# A nanobody against a HypC/HybG/HupF family chaperone

This site mixes exposed hydrophobic side chains with charged residues and the polar backbone of strands and loops. A binder has to cover the greasy parts while supplying partners for the polar groups it takes out of water. The target is a hydrogenase formation chaperone of the HypC/HybG/HupF family from a Candidatus Bathyarchaeota archaeon, and the binder is a 121-residue nanobody (VHH).

Target sequence: MCWGVPARVLKLEKFKALVDFGGGIEREVLVAVEDLKVGDYVIVHAGIAISKIDKEEALKVLEAYMDMTIQLAREDGLNEEDVKQYYRELMSEISGGINHE

Starting nanobody: QVQLQESGGGLVQPGGSLRLSCAASGRTFSDDAMSWFRQAPGKEREFVAVALSGGIETFYADSVQGRFTVSRDDAKNTVYLQMNSLKPEDTAVYYCAILETENFDIVTEYWGQGTQVTVSS

This is the structural model for those sequences.
């Protein structure tokens, strides 16, 4: 099962968008939703923005993704604190964008 | 060599139906999303529908929701667009597109040549 990843729309060009997955990880995706605007949050799956979500929903999906990654690190014997710090920085960047609106 | 070939376009009256097909060759695309886009004269190309891998998850532009159905036959490496209740506003060249992705990044886009759909009385 592929998990959709939240991203914030930075730029719209025709049927494409440049999105930020957090931390400056920018990717071009195809747009499958109507009425998308710069600053909207979307779920990206398979290179396609397939739904809009609000900021609160975006944070919940990121938290769920972070929890899964931490569980995998624990199972593999990797350093959980390094993983947590990566996601704290990502979450801080997303929250900072929300707070600076 | 990957090639996409659309077919099934034509002239139809308002309220009519058409079924578009897009046959892919060169490799199997069962793990990739298969999409339809359209471009009306003087307008930008716009999303119509997408069938994700496996064909279970599908998404539609609001303007076609409930009238168009995307489906795929992975054994034939083919995506279809069933268009019902057609309106003059649906007049456009319809393109199929297949996206190869890696970790949410589009690494390759494949596009067909397009097939004309004209809806007029």

All structures here are models, and every effect on binding is computed from them rather than measured. Numbering runs sequentially along each chain, not by an antibody scheme. Mutations are always in the nanobody, and each trial is built on and compared with the reference, the best design so far.

At the start, the nanobody's framework covers target Phe15, Leu30 and Ala32. CDR2 meets target His45, Ile48 and Ile50, while CDR3 reaches from the target's Phe21 and Val44 across to Arg27 and Lys16.

## Hydrophobic contacts of CDR3 and CDR2

Trial 1, Asn103Asp/Phe104Asn, leaves predicted binding about the same. Phe104 lies against target Val5, Phe21 and Val44, whereas Asn104 touches Val44 and His45 and hydrogen-bonds to the backbone of Ala46 and Gly47. The polar bonds may offset the lost ring. Position 103 has no lasting contact in either form, and the starting design remains the reference.

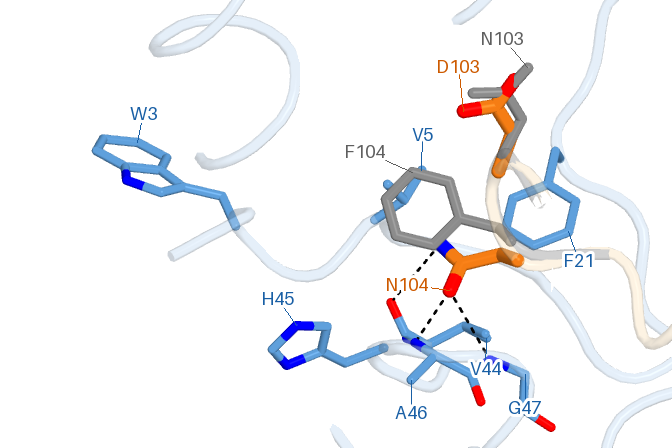
Phe104Asn and Asn103Asp near target Phe21, Val44, Ala46 and Gly47, with old side chains in gray, new ones in orange and target residues in blue. In every panel, a dashed line is a polar contact in that particular model; a bond that most other predictions lack is treated as absent in the text.

In trial 2, Phe104Leu/Asp105Tyr/Glu109Tyr also has little predicted effect. Leu104 retains only target Val5, but Tyr105 extends from Arg27 onto Phe21 and Ile25. Tyr109 exchanges a salt bridge with target Lys16 for packing on Glu28 and Leu30 and a hydrogen bond to the Glu28 backbone. Gains and losses seem to cancel, and none of the mutations is kept.

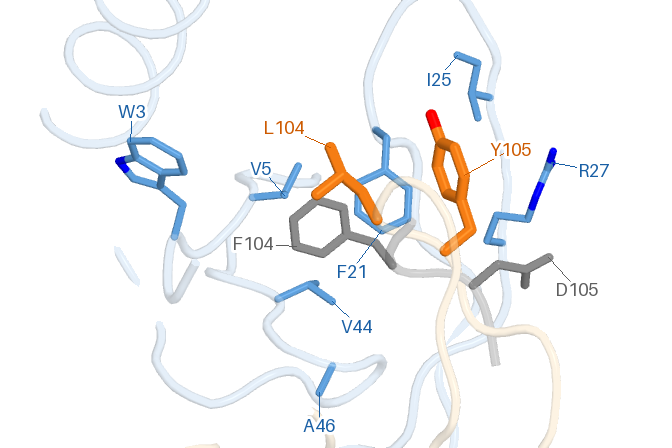
Phe104Leu and Asp105Tyr with target Val5, Phe21, Ile25 and Arg27.

Trial 3, Val50Phe/Leu52Asn/Ile106Leu, is predicted neither to stabilize nor to destabilize the complex. Phe50 adds target His45 and Ala46 to the existing Ile48 contact. Meanwhile Asn52 only grazes His45, and Leu106 leaves target Val29 and Gly47 to brush Glu28. The reference is unchanged.

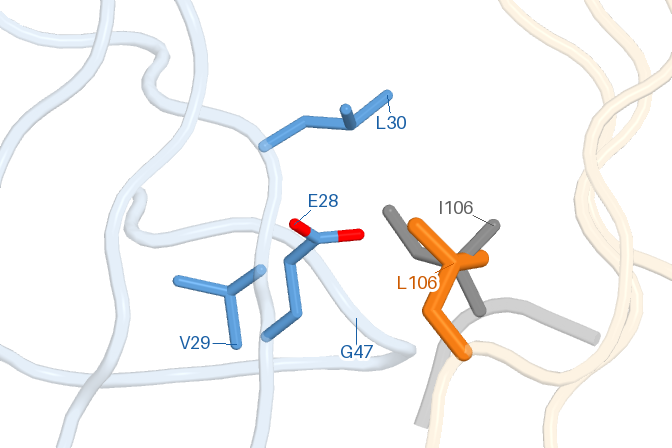
Ile106Leu beside target Glu28, Val29, Leu30 and Gly47.

Leu99Tyr, in trial 4, is predicted to destabilize the complex greatly. Leu99 rests on target Leu30 and Ile48, a nonpolar surface where a large ring with a hydroxyl may be hard to accommodate. The mutant cannot be placed reliably on the target, so no contacts are available to test that idea. Leucine stays.

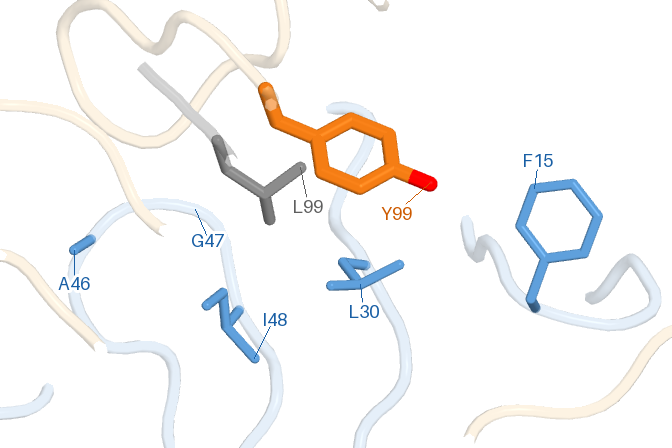
Leu99Tyr with target Phe15, Leu30 and Ile48.

## Around target Arg27

With Phe104Asn/Asp105Asn/Thr108Lys in trial 5, predicted binding is stronger, and this design becomes the reference. Asn104 keeps the phenylalanine's contacts with target Phe21 and Val44 and hydrogen-bonds to the backbone of Ala46 and Gly47. Asn105 stays against target Arg27 and adds a bond to the Glu28 backbone, while Lys108 makes no persistent contact. Elsewhere, binder Glu57 gains a hydrogen bond to target His45.

Neutral amides suit exposed backbone because they can both donate and accept hydrogen bonds. Asn104 brought no net gain in trial 1, however, so the credit belongs to the combination.

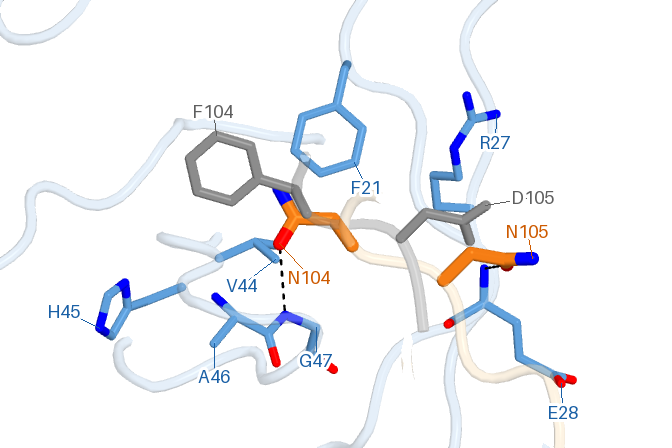
Phe104Asn and Asp105Asn among target Phe21, Arg27, Glu28, Ala46 and Gly47.

Trial 6, Asn105His, makes no appreciable difference to predicted binding. Histidine still lies against target Arg27 but lacks the bond to the Glu28 backbone. That bond seems dispensable here, perhaps because binder Asn104 picks up one to the target's Val44 backbone. Asn105 is retained.

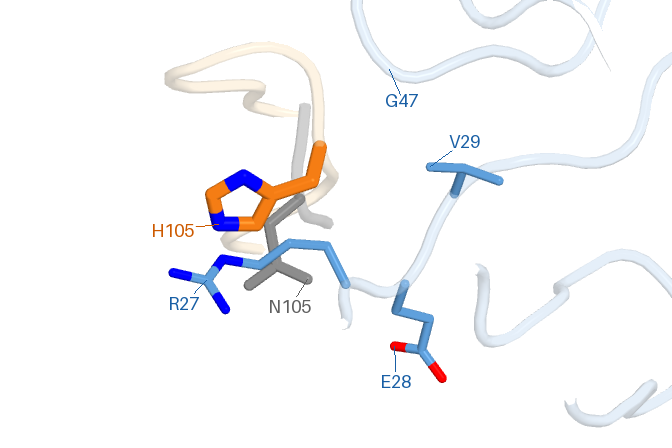
Asn105His next to target Arg27 and Glu28.

In trial 7, Leu52Ile/Asn103Asp is predicted to stabilize the complex, and both mutations enter the reference. Position 52 moves from target Ala46 to Ile48, and binder Val50 gains contact with target Leu30. Asp103 preserves a backbone hydrogen bond to target Arg27 and adds a salt bridge to it. Unlike in trial 1, position 103 is already within reach of this positive partner. Either the charge pair or the repacking could account for the gain.

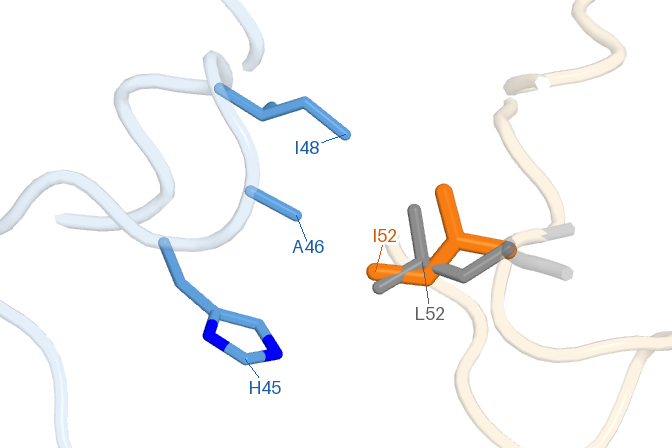
Leu52Ile beside target His45, Ala46 and Ile48.

## The target's Val44–Ile50 segment

Predicted binding is much weaker with Asn104Tyr, trial 8, and the mutation is dropped. Tyrosine touches only target Phe21, giving up Val44 and the backbone bonds to Ala46 and Gly47. Binder Val50 and Ile52 also lose their contacts with target Leu30 and Ile48, respectively. The ring apparently cannot replace the amide in this arrangement of the loop.

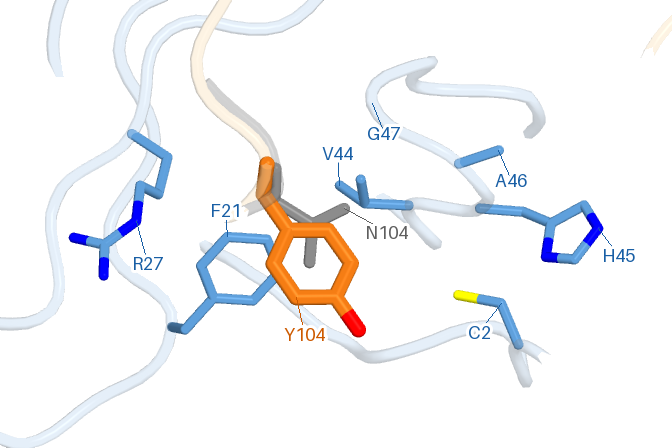
Asn104Tyr with target Phe21, Val44, Ala46 and Gly47.

Trial 9 combines Asn104Gly/Asn105Asp/Ile106Leu, and predicted binding is weaker. Gly104 has no stable contact, and Asp105 trades the bond to the target's Glu28 backbone for a salt bridge with Arg27. In the reference, Ile106 lies across target Lys16, Glu28, Val29 and Leu30 and pairs backbone to backbone with Glu28; Leu106 only skims the surface. The new charge pair does not appear to cover these losses, so the reference stands.

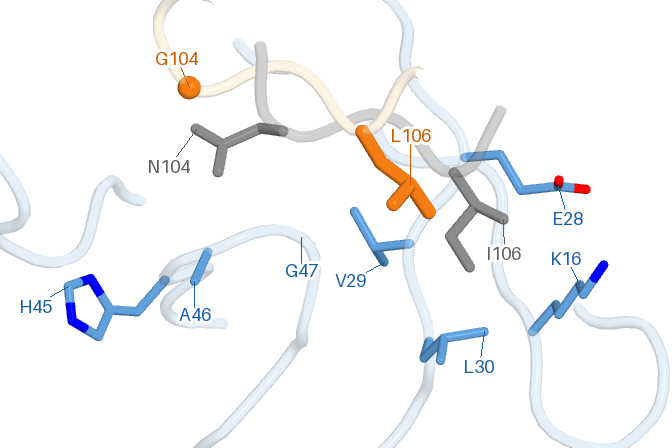
Ile106Leu and Asn104Gly near target Lys16, Glu28, Leu30, Ala46 and Gly47.

Val50Tyr, in trial 10, is predicted to destabilize the complex and is not kept. Valine spans target Leu30 and Ile48, whereas tyrosine reaches Ile48 and Ile50 and leaves Leu30. Binder Phe47 and Ile52 lose hydrophobic contacts too. Phenylalanine was tolerated among the mutations of trial 3, so the hydroxyl or the changed surroundings may matter more than bulk alone.

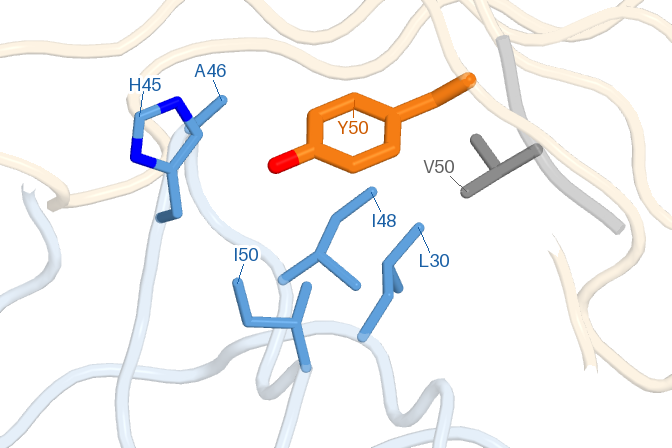
Val50Tyr against target Leu30, Ile48 and Ile50.

Trial 11 is Asn104Gly alone, and predicted binding is far weaker. Without a side chain, the position loses target Phe21, Val44 and the bonds to the Ala46–Gly47 backbone, keeping just a faint touch on Gly47. Together with trial 8, this suggests that the asparagine anchors the loop, and it stays. The loss exceeds that in trial 9, where the accompanying mutations may have compensated in part.

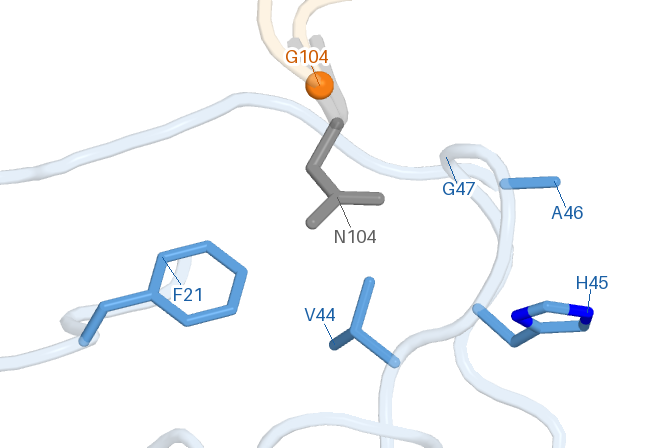
Asn104Gly with target Phe21, Val44, Ala46 and Gly47.

In trial 12, Ile52Leu/Asn104Phe/Asn105Asp is predicted to destabilize the complex severely. All three are starting residues, yet the nanobody shifts and Phe104 finds only target Val5, with no bonds to the loop backbone. Leu52 moves from target Ile48 to His45, and Asp105 swaps its Glu28 bond for a salt bridge to Arg27. A residue's contacts evidently depend on its neighbors. The reference is retained.

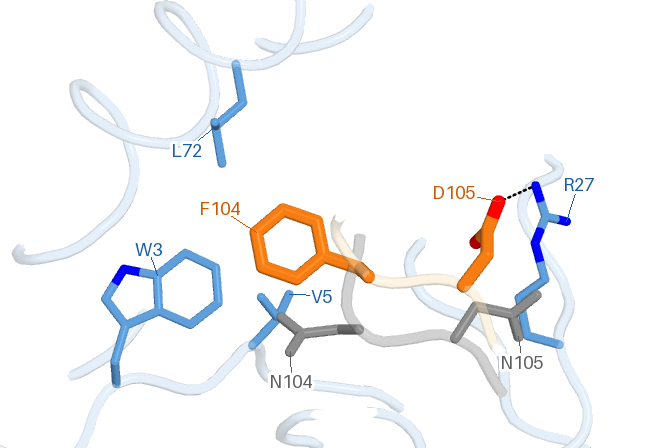
Asn104Phe and Asn105Asp near target Trp3, Val5 and Arg27, with the old binder laid onto the new pose.

## Target Phe15 and the Arg27–Leu30 strand

Trial 13, Leu99Phe, gives stronger predicted binding and becomes the reference. Leucine by now touches only target Leu30, while phenylalanine covers both Leu30 and Phe15. Extending the hydrophobic contact to an aromatic partner is the likely benefit. The contrast with Tyr99 in trial 4 points to the hydroxyl as a liability, although the two were tried on different references.

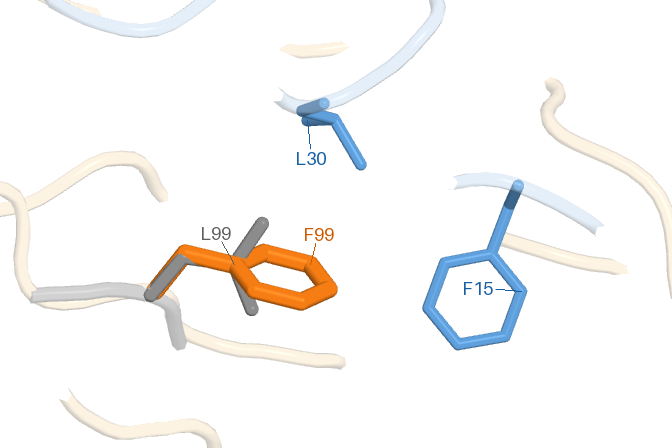
Leu99Phe against target Phe15 and Leu30.

Asn104Gln/Asn105Lys/Ile106Met, trial 14, makes predicted binding much weaker and is discarded. Gln104 preserves the bonds to the target's Ala46–Gly47 backbone, so those alone are not sufficient. Lys105 loses the Glu28 bond and brings a positive charge near target Arg27, and Met106 gives up Val29 and Leu30. Binder Asp62 also detaches from target Glu34. No single mutation can be blamed.

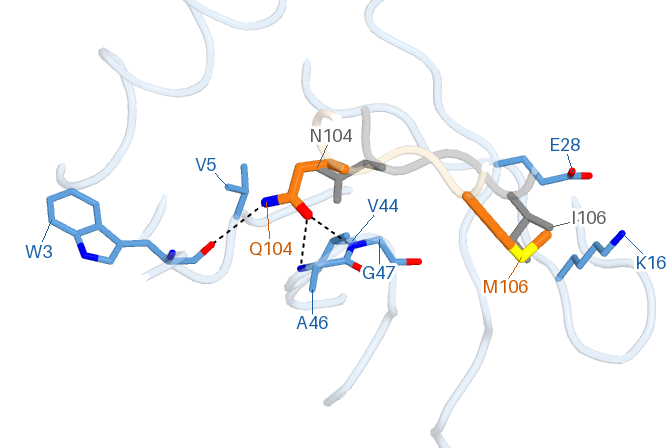
Asn104Gln and Ile106Met with target Lys16, Glu28, Val44, Ala46 and Gly47.

For trial 15, Asn105His/Ile106Thr/Glu109Asp, the prediction is a strongly destabilized complex. His105 stays on target Arg27 and pairs with the Glu28 backbone, and Asp109 keeps the salt bridge to Lys16. Thr106 retains only Glu28, and the nanobody changes position. Since histidine was tolerated in trial 6, the smaller, more polar residue at 106 is the leading suspect. Nothing is carried forward.

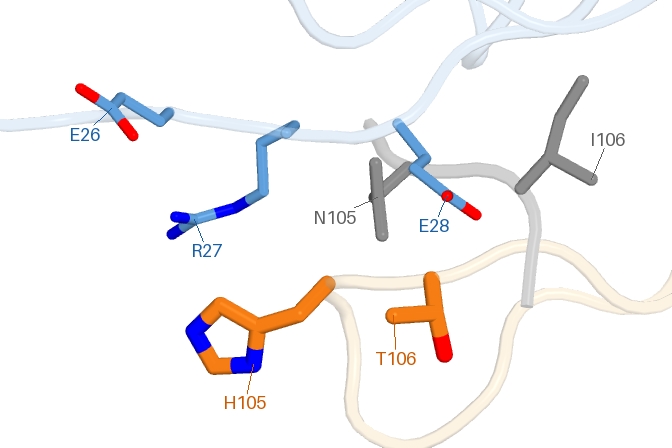
Ile106Thr and Asn105His by target Glu26, Arg27 and Glu28, with the old binder superposed on the new pose.

In trial 16, Ile106Phe leaves predicted binding far weaker. The ring keeps most of isoleucine's partners and the backbone pairing with target Glu28, but misses Val29. Farther away, binder Ile52 leaves target Ile48 and binder Asp62 leaves target Glu34. The local contacts hardly explain so large an effect, though the bulkier ring may disturb how the nanobody sits. Isoleucine is kept.

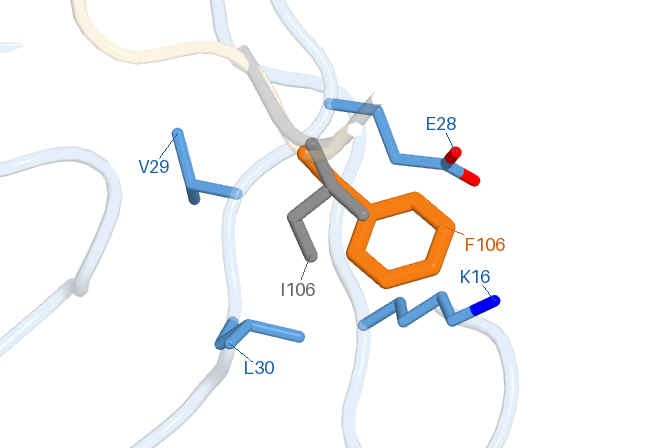
Ile106Phe over target Lys16, Glu28, Val29 and Leu30.

Trial 17, Asp103Glu/Asn105Gly/Ile106Met, is predicted to destabilize the complex greatly. Glu103 has the same charge as aspartate but no longer engages target Arg27. Gly105 offers only a backbone bond to target Glu28, and Met106 touches Glu28 alone. The binding orientation changes, plausibly because CDR3 loses so much of its hold on this strand. The reference stays.

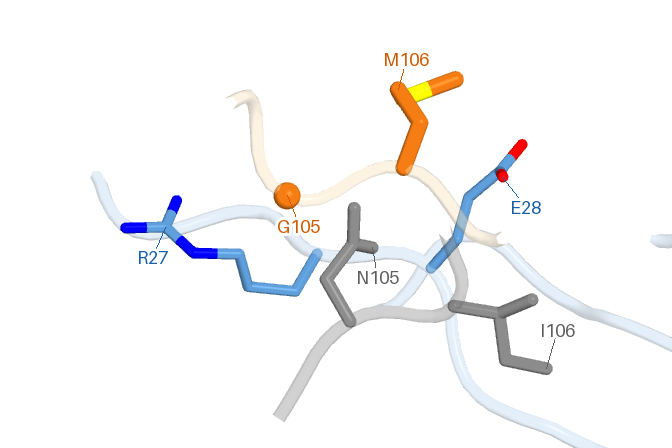
Ile106Met and Asn105Gly near target Arg27 and Glu28, with the old binder overlaid on the new pose.

## Around target His45

With Glu57Ser/Asn104Asp in trial 18, predicted binding is weaker, and neither mutation is adopted. Serine appears too short to maintain Glu57's hydrogen bond to target His45. Asp104 still bonds to the target's Ala46–Gly47 backbone but loses Phe21, and binder Asp103 loses its salt bridge with target Arg27. A charge at 104 may be costly to bury, but its effect cannot be separated from that of Ser57.

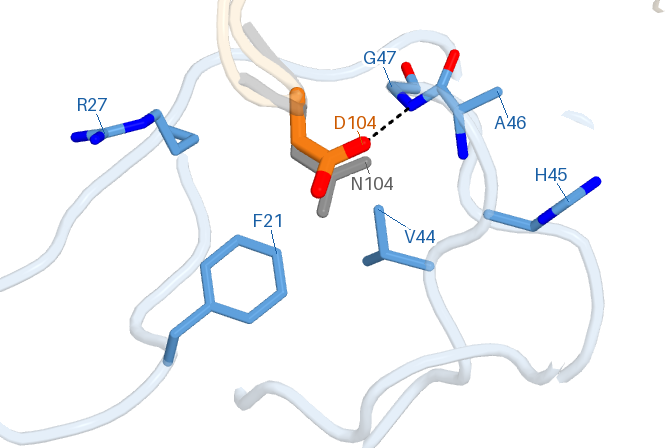
Asn104Asp among target Phe21, Arg27, Val44, Ala46 and Gly47.

Trial 19, Ser53Ala/Phe59Trp/Thr101Ile, is predicted to stabilize the complex and becomes the reference. Trp59 keeps phenylalanine's contact with target Ile50 and extends to His45. Ile101 stays against target Gly47 but gives up threonine's hydrogen bond to the Ala46 backbone, and position 53 has no lasting contact before or after. The broader indole ring is a plausible source of the gain, though it was not tried alone.

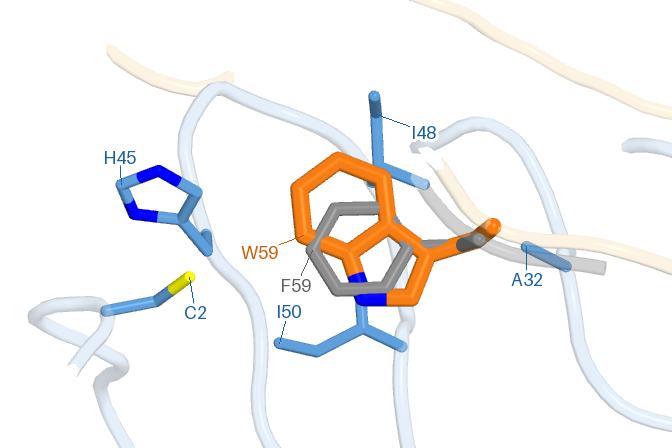
Phe59Trp beside target His45, Ile48 and Ile50.

## The resulting interface

The best design is that of trial 19, carrying Leu52Ile/Ser53Ala/Phe59Trp/Leu99Phe/Thr101Ile/Asn103Asp/Phe104Asn/Asp105Asn/Thr108Lys. Its predicted binding is much stronger than that of the starting nanobody, and its interface is modeled with moderate confidence.

Final nanobody: QVQLQESGGGLVQPGGSLRLSCAASGRTFSDDAMSWFRQAPGKEREFVAVAIAGGIETWYADSVQGRFTVSRDDAKNTVYLQMNSLKPEDTAVYYCAIFEIEDNNIVKEYWGQGTQVTVSS

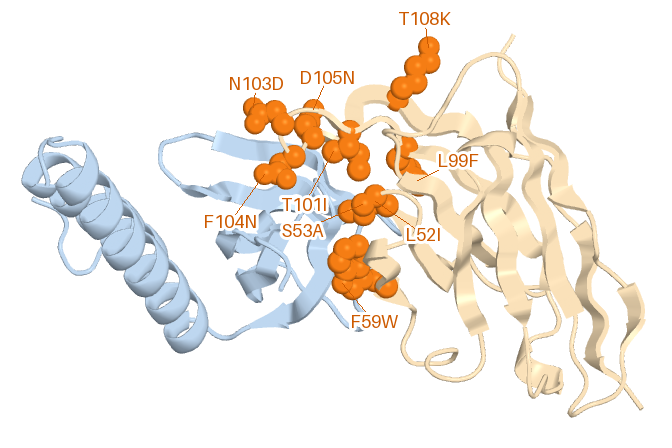
The whole final complex, with the target in pale blue, the nanobody in pale orange and side chains that differ from the start as orange spheres.

## What the target wants from a binder

The predictions favor a small neutral amide at binder position 104, packed against target Phe21 and Val44 and bonded to the Ala46–Gly47 backbone. They favor isoleucine at 106, lying along target Glu28–Leu30, and phenylalanine at 99, covering target Phe15 and Leu30 alongside the framework. Single mutations support all three choices.

Around this core, the favored design places a compact hydrophobic Val50 on target Leu30 and Ile48, with Trp59 and Glu57 at target His45. Binder Asp103 and Glu109 pair with target Arg27 and Lys16, and position 105 accepts asparagine or histidine. The individual contributions of positions 57, 59, 103 and 109 are less certain.

The predictions argue against tyrosine at 50 or 99, against glycine or tyrosine in place of Asn104, and against phenylalanine at 106. Every replacement of Ile106 tried after it settled along the strand came with weaker predicted binding, though usually alongside other mutations. An extra salt bridge to target Arg27 does not appear to make up for losing the fit at 104 and 106.